The starting design was a nanobody (VHH) modelled against a Bacillota protein annotated as "Bacteriocin-protection, YdeI or OmpD-Associated", of which the sequence here may be a single domain.

Target: MLDAEDKRGLPLGFGMALAQNTEALNHFGSLTKEQQQRVIDRTKTIRSKSEMKQYIAQLAQNPSAFY

Starting binder: QVQLQESGGGLVQAGGSLRLSCAASGRTSDIFVMGWFRQAPGKEREFVATVNLIDGTIVYADFVKGRFTLSRDNAKNMVYLQMNSLKPEDTAVYYCGALSFYRSGGLLVLNIYWGQGTQVTVSS

All structures and outcomes below are computed predictions, and real binding may differ. Residues are numbered sequentially along each chain, not by an antibody scheme.

The binder sat on a largely helical surface, mostly through nonpolar side chains. From CDR1 and CDR2, F32, V33, N52 and I54 covered the target's L12, G15 and M16. Framework residues F37, F47 and W114 met the target's A19, Q20 and L25. CDR3 spread from the target's L10 and P11, under binder F101, to its K33, E34 and Q37, under binder L107.

Round 1 combined L99A with V109Y, and predicted binding was greatly reduced. Binder L99 had rested on target G15, and binder V109 on target K33. The variant could not be placed reliably, so its contacts are unknown. Alanine may have left a hollow, or tyrosine may have crowded the helix. The starting design remained the incumbent, the best design so far and the parent of the next variant.

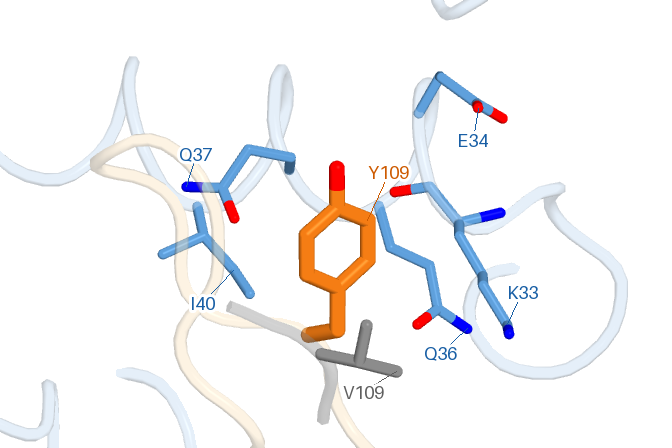
V109Y laid onto the earlier pose near target K33, Q36 and Q37, with the old side chain gray, the new one orange and target residues blue. Only one of the repeated predictions is pictured each time, with dashes for its possible hydrogen bonds; the discussion ignores those that don't recur across predictions.

Round 2 made D30R and N52S, which improved predicted binding. Binder position 30 had no stable target contact before or after, and S52 lay against target M16 as asparagine had. Elsewhere, binder L108 gained contact with target I40. These contacts do not show which substitution helped. Both were carried forward.

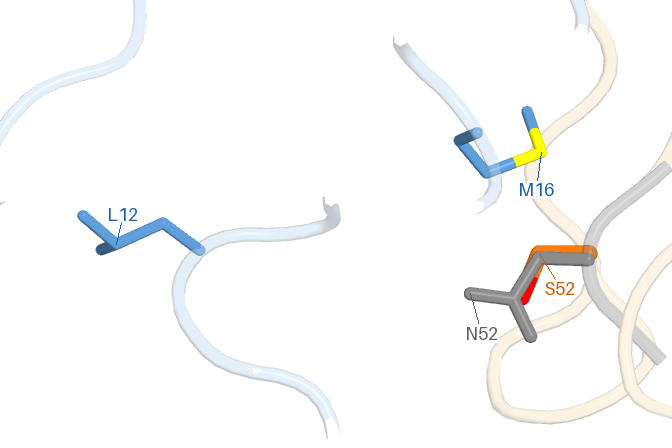
N52S beside target L12 and M16.

With S104D in round 3, predicted binding was essentially unchanged. Neither side chain at this CDR3 position engaged the target steadily, so the added charge probably had little to act on. Nearby, binder V109 gained contact with target K33 while binder L108 left target I40. The incumbent stayed.

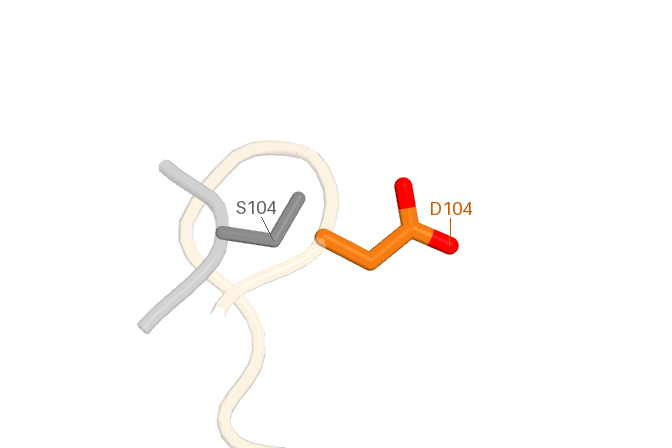
S104D, with no target residue close enough to be drawn.

Round 4 tried V33I and left predicted binding about unchanged. Valine had touched target M16, and the larger isoleucine also reached L12 and G15. Other contacts appeared near the target's N-terminus, but binder F32 lost target G15, so the extra carbon may partly have taken over a neighbour's surface. V33 was kept.

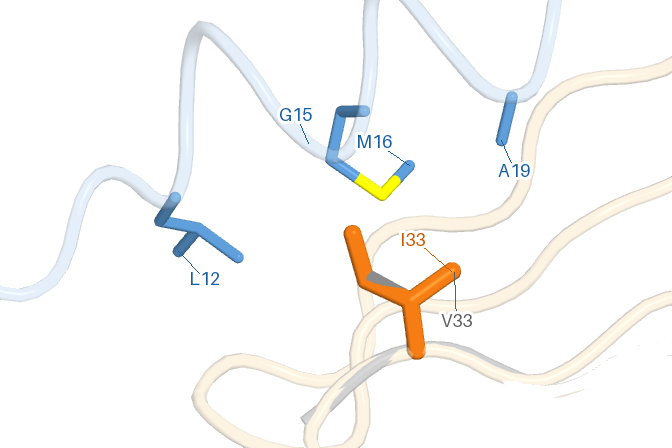
V33I among target L12, G15, M16 and A19.

Round 5 paired R30S with S52T, and predicted binding was sharply reduced. Binder position 30 still had no steady partner, and T52 still met target M16, but binder F37 and L108 lost target A19 and I40, respectively. Threonine's extra methyl may have disturbed the seating, or the arginine's charge may have mattered at a distance. Neither substitution was retained.

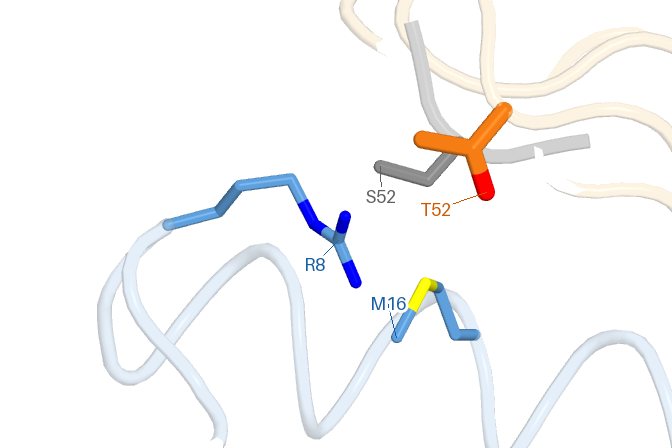
S52T with target R8 and M16.

In round 6, L108R and I112L together improved predicted binding. Binder R108 kept leucine's contacts with target G9 and I40, and added a backbone hydrogen bond to Q37 and a salt bridge to D41, despite lying near the positive K44. Arginine can play both parts because its charged tip sits on a long nonpolar stem. Binder L112 stayed on target L25, while binder T50 and L110 picked up target A19 and I40. The salt bridge plausibly contributed, though neither substitution was tested alone. The pair entered the incumbent.

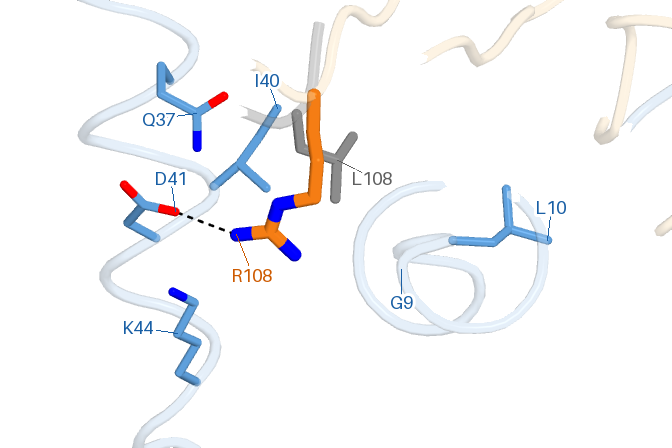
L108R near target G9, Q37, I40, D41 and K44.

Round 7 introduced V109T, and predicted binding improved. Valine had leaned on target K33, whereas threonine hydrogen-bonded to Q36 and lay along Q36, Q37 and I40. A hydroxyl on a side chain of nearly the same shape appears to suit this glutamine-bearing stretch of helix. Among wider shifts, binder R30 formed a salt bridge with target D6, and binder R108 lost its bridge to target D41. T109 was carried forward.

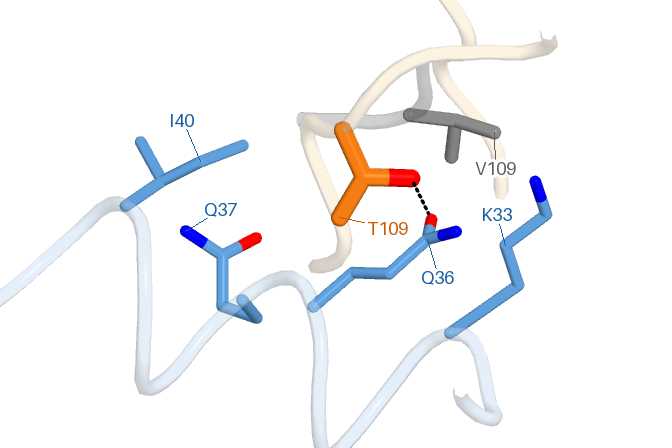
V109T against target K33, Q36, Q37 and I40.

Round 8 applied V33I to the updated incumbent, with predicted binding effectively unchanged. As before, isoleucine extended from target M16 to L12 and G15 while binder F32 gave up target G15. Seeing the same exchange in two backgrounds supports the idea that these neighbours compete for one surface. Valine stayed.

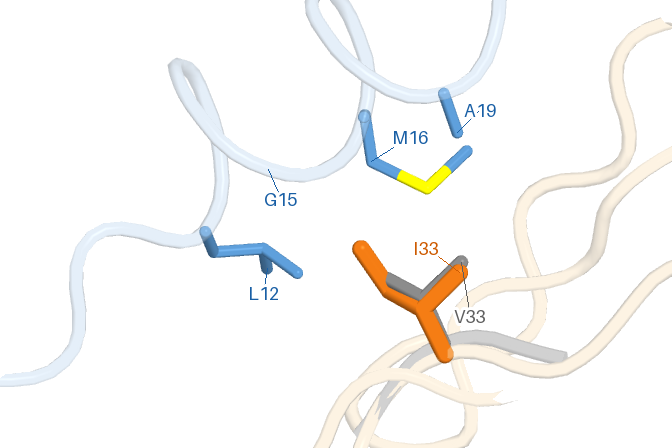
V33I next to target L12, G15, M16 and A19.

L112H, in round 9, improved predicted binding. Histidine lay on target L25 just as leucine had. Binder R45 exchanged its packing against target T22 for a backbone hydrogen bond, while binder F47 lost its own bond to that residue. Binder F101 also reached target L2, and binder F37 left target L25. The local contact does not explain the gain, which may reflect a small resettling of the binder. H112 joined the incumbent.

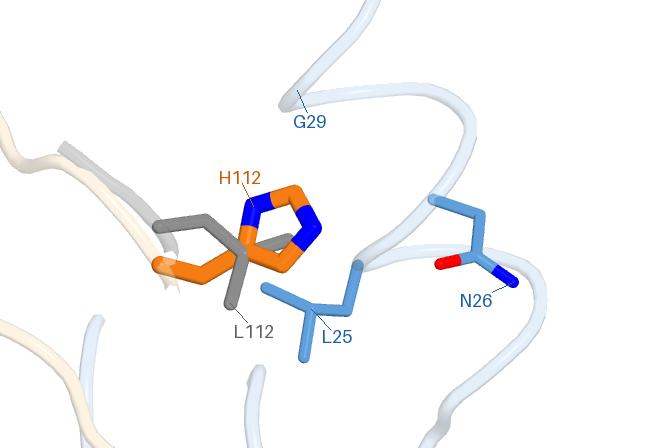
L112H beside target L25, N26 and G29.

Round 10 brought T57M and R108K, leaving predicted binding about unchanged. Binder T57 had only grazed target M16, and methionine merely brushed M16 and K49. Binder R108 by now formed a salt bridge with target E5, close to the like-charged R8. Lysine lost both the attraction and the repulsion, which may have cancelled, and kept the backbone hydrogen bond to target Q37. The incumbent was retained.

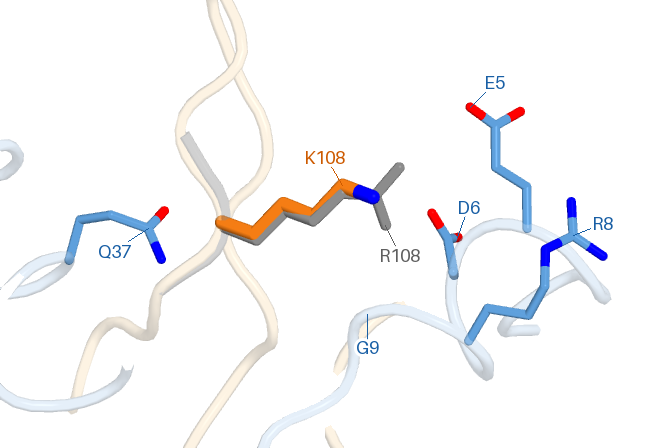
R108K with target E5, R8 and Q37.

Under R108E in round 11, predicted binding was reduced. Glutamate kept the backbone bond to target Q37, added a hydrogen bond to it, touched I40 and paired with K44. However, it gave up the bridge to target E5 and sat near the negative D41, while binder F101, Y102 and L107 lost target G9, K33 and E34, respectively. Repulsion and a loosened CDR3 may have outweighed the new interactions. R108 stayed.

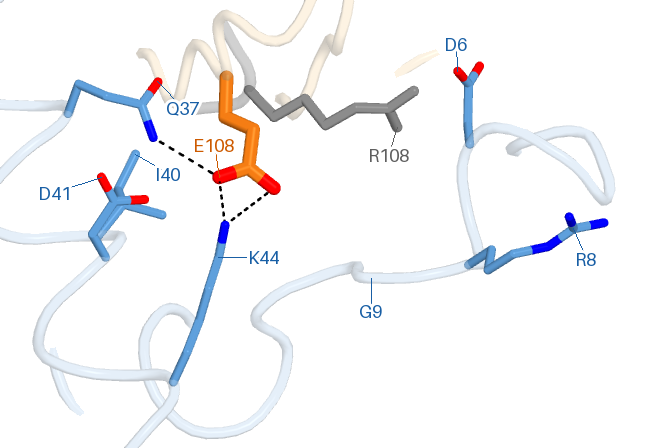
R108E near target Q37, I40, D41 and K44.

Round 12 made F32A and F101G, which reduced predicted binding. Binder F32 had covered target L10, L12 and G15, and binder F101 had spanned target L2, D6, G9, L10 and P11. Neither small replacement held a lasting contact, and binder S29 and R30 let go of the target's N-terminal segment. The rings probably supplied a broad nonpolar surface for this region to settle against, though their shares cannot be separated here. The variant was dropped.

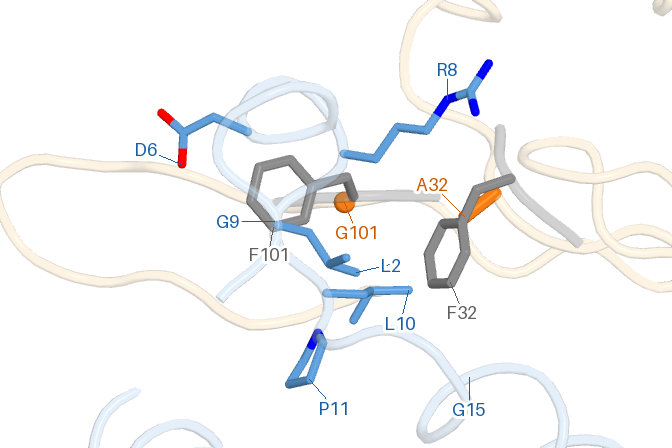
F101G and F32A with target L2, D6, G9, L10, P11 and G15.

Round 13 tested D55F, and predicted binding was greatly reduced. Aspartate had only skimmed target L12, and phenylalanine made fuller contact with it. Yet binder F101 lost target L2 and D6, binder Y102 lost target K33, and binder R108 turned toward target I40, D41 and K44. A locally sensible hydrophobic pairing may thus have shifted the wider interface. D55 was kept.

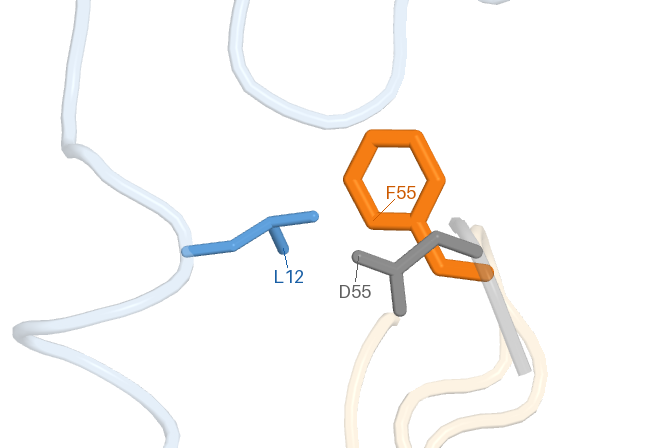
D55F beside target L12.

R103V and N111L came together in round 14 and strongly reduced predicted binding. Binder R103 had formed a salt bridge with target D6, whereas valine only brushed target R8. Binder N111 had hydrogen-bonded to target K33, whereas leucine found no steady partner. Binder S29 and R30 also lost their hold on target M1, L2 and D6. Removing polar partners from charged target residues is a likely cause, but either substitution could have dominated. The incumbent stood.

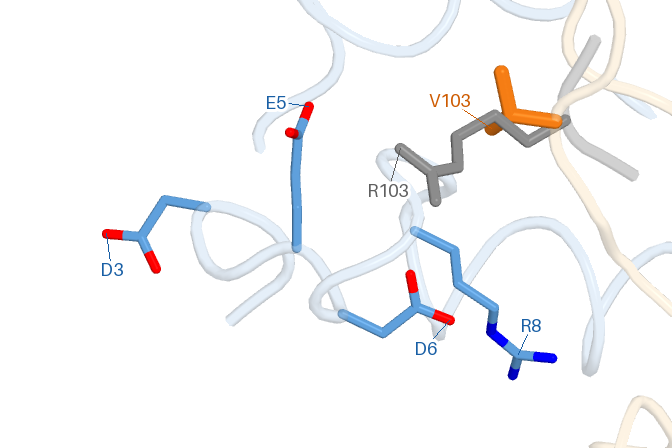
R103V near target D3, E5, D6 and R8.

In round 15, F32T greatly reduced predicted binding. Threonine touched target R8 instead of the L10, L12 and G15 patch, and binder S29 and R30 again released the target's N-terminus. New contacts from binder V33, T50 and V59 around target G15 and M16 did not compensate. This single substitution isolated the importance of F32, probably as a large nonpolar cover, although the contacts do not explain why it cost more than the pair in round 12. Phenylalanine remained.

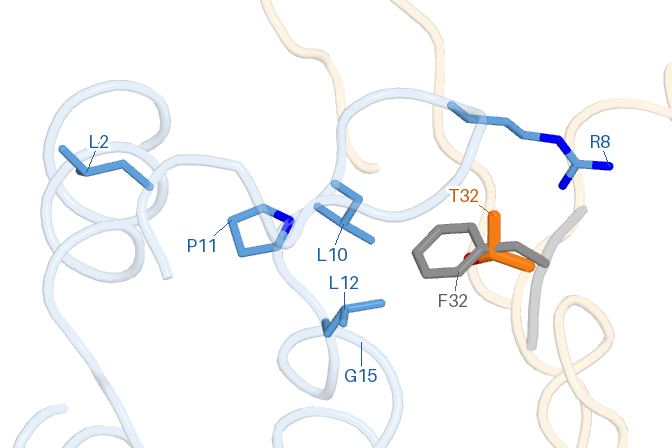
F32T among target R8, L10, L12 and G15.

Round 16 combined S52N with R103S, and predicted binding was reduced. Binder position 52 touched target M16 either way. Binder S103 only just reached target D6, without arginine's salt bridge, and binder R30 lost target L2 and D6. Weaker pairing with D6 would fit round 14 as well, but the return to asparagine may also have contributed. Both substitutions were discarded.

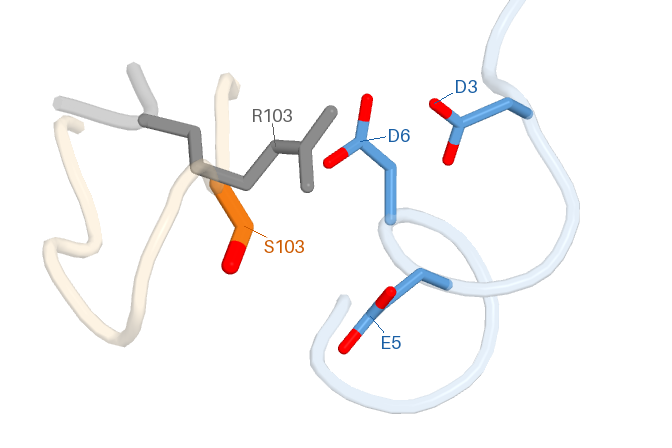
R103S with target D3, E5 and D6.

After S29T in round 17, predicted binding was practically unchanged. The binder's backbone hydrogen bond to the backbone of target M1 persisted, and such bonding extended to L2. Because these are main-chain interactions, the extra methyl probably mattered little. S29 was kept.

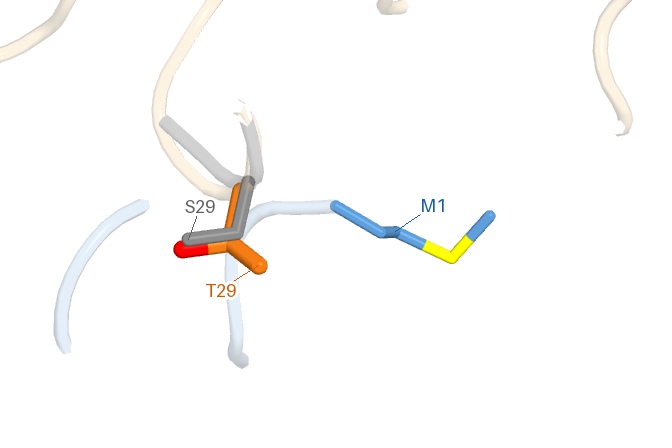
S29T beside target M1.

The best design overall was the incumbent from round 9, carrying D30R, N52S, L108R, V109T and I112H, the last by way of leucine. Its predicted binding was greatly improved over the start, and its interface was modelled with confidence.

Final binder: QVQLQESGGGLVQAGGSLRLSCAASGRTSRIFVMGWFRQAPGKEREFVATVSLIDGTIVYADFVKGRFTLSRDNAKNMVYLQMNSLKPEDTAVYYCGALSFYRSGGLRTLNHYWGQGTQVTVSS

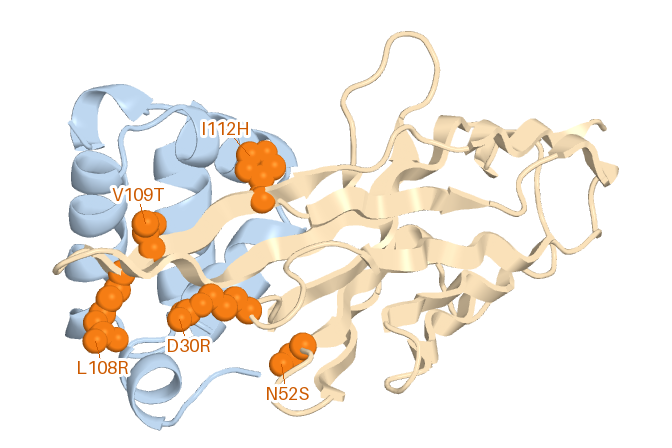
The whole final complex, with the target pale blue, the binder pale orange and side chains that differ from the start as orange spheres.

For this target, the predictions favor a nonpolar centre bordered by well-placed polar groups. Binder F32, and probably F101, should stay large and aromatic over the target's L10 to G15 stretch. Binder V33, I54, L99 and L110 and framework F37, F47 and W114 complete that centre, though most were never varied. At the border, the predictions favor threonine at binder position 109 for target Q36, and histidine at 112 over target L25. Paired substitutions give more tentative support to binder R30 and R103 facing target D6, a small serine at 52 beside target M16, and asparagine at 111 for target K33. Binder position 108 appears to accept arginine or lysine more readily than glutamate.

The predictions argue against shrinking the aromatic anchors, stripping the polar partners of target D6 and K33, placing phenylalanine at binder position 55, or combining L99A with V109Y. Extra local contact was repeatedly accompanied by losses elsewhere, so a substitution is best judged by what it does to the whole modelled interface.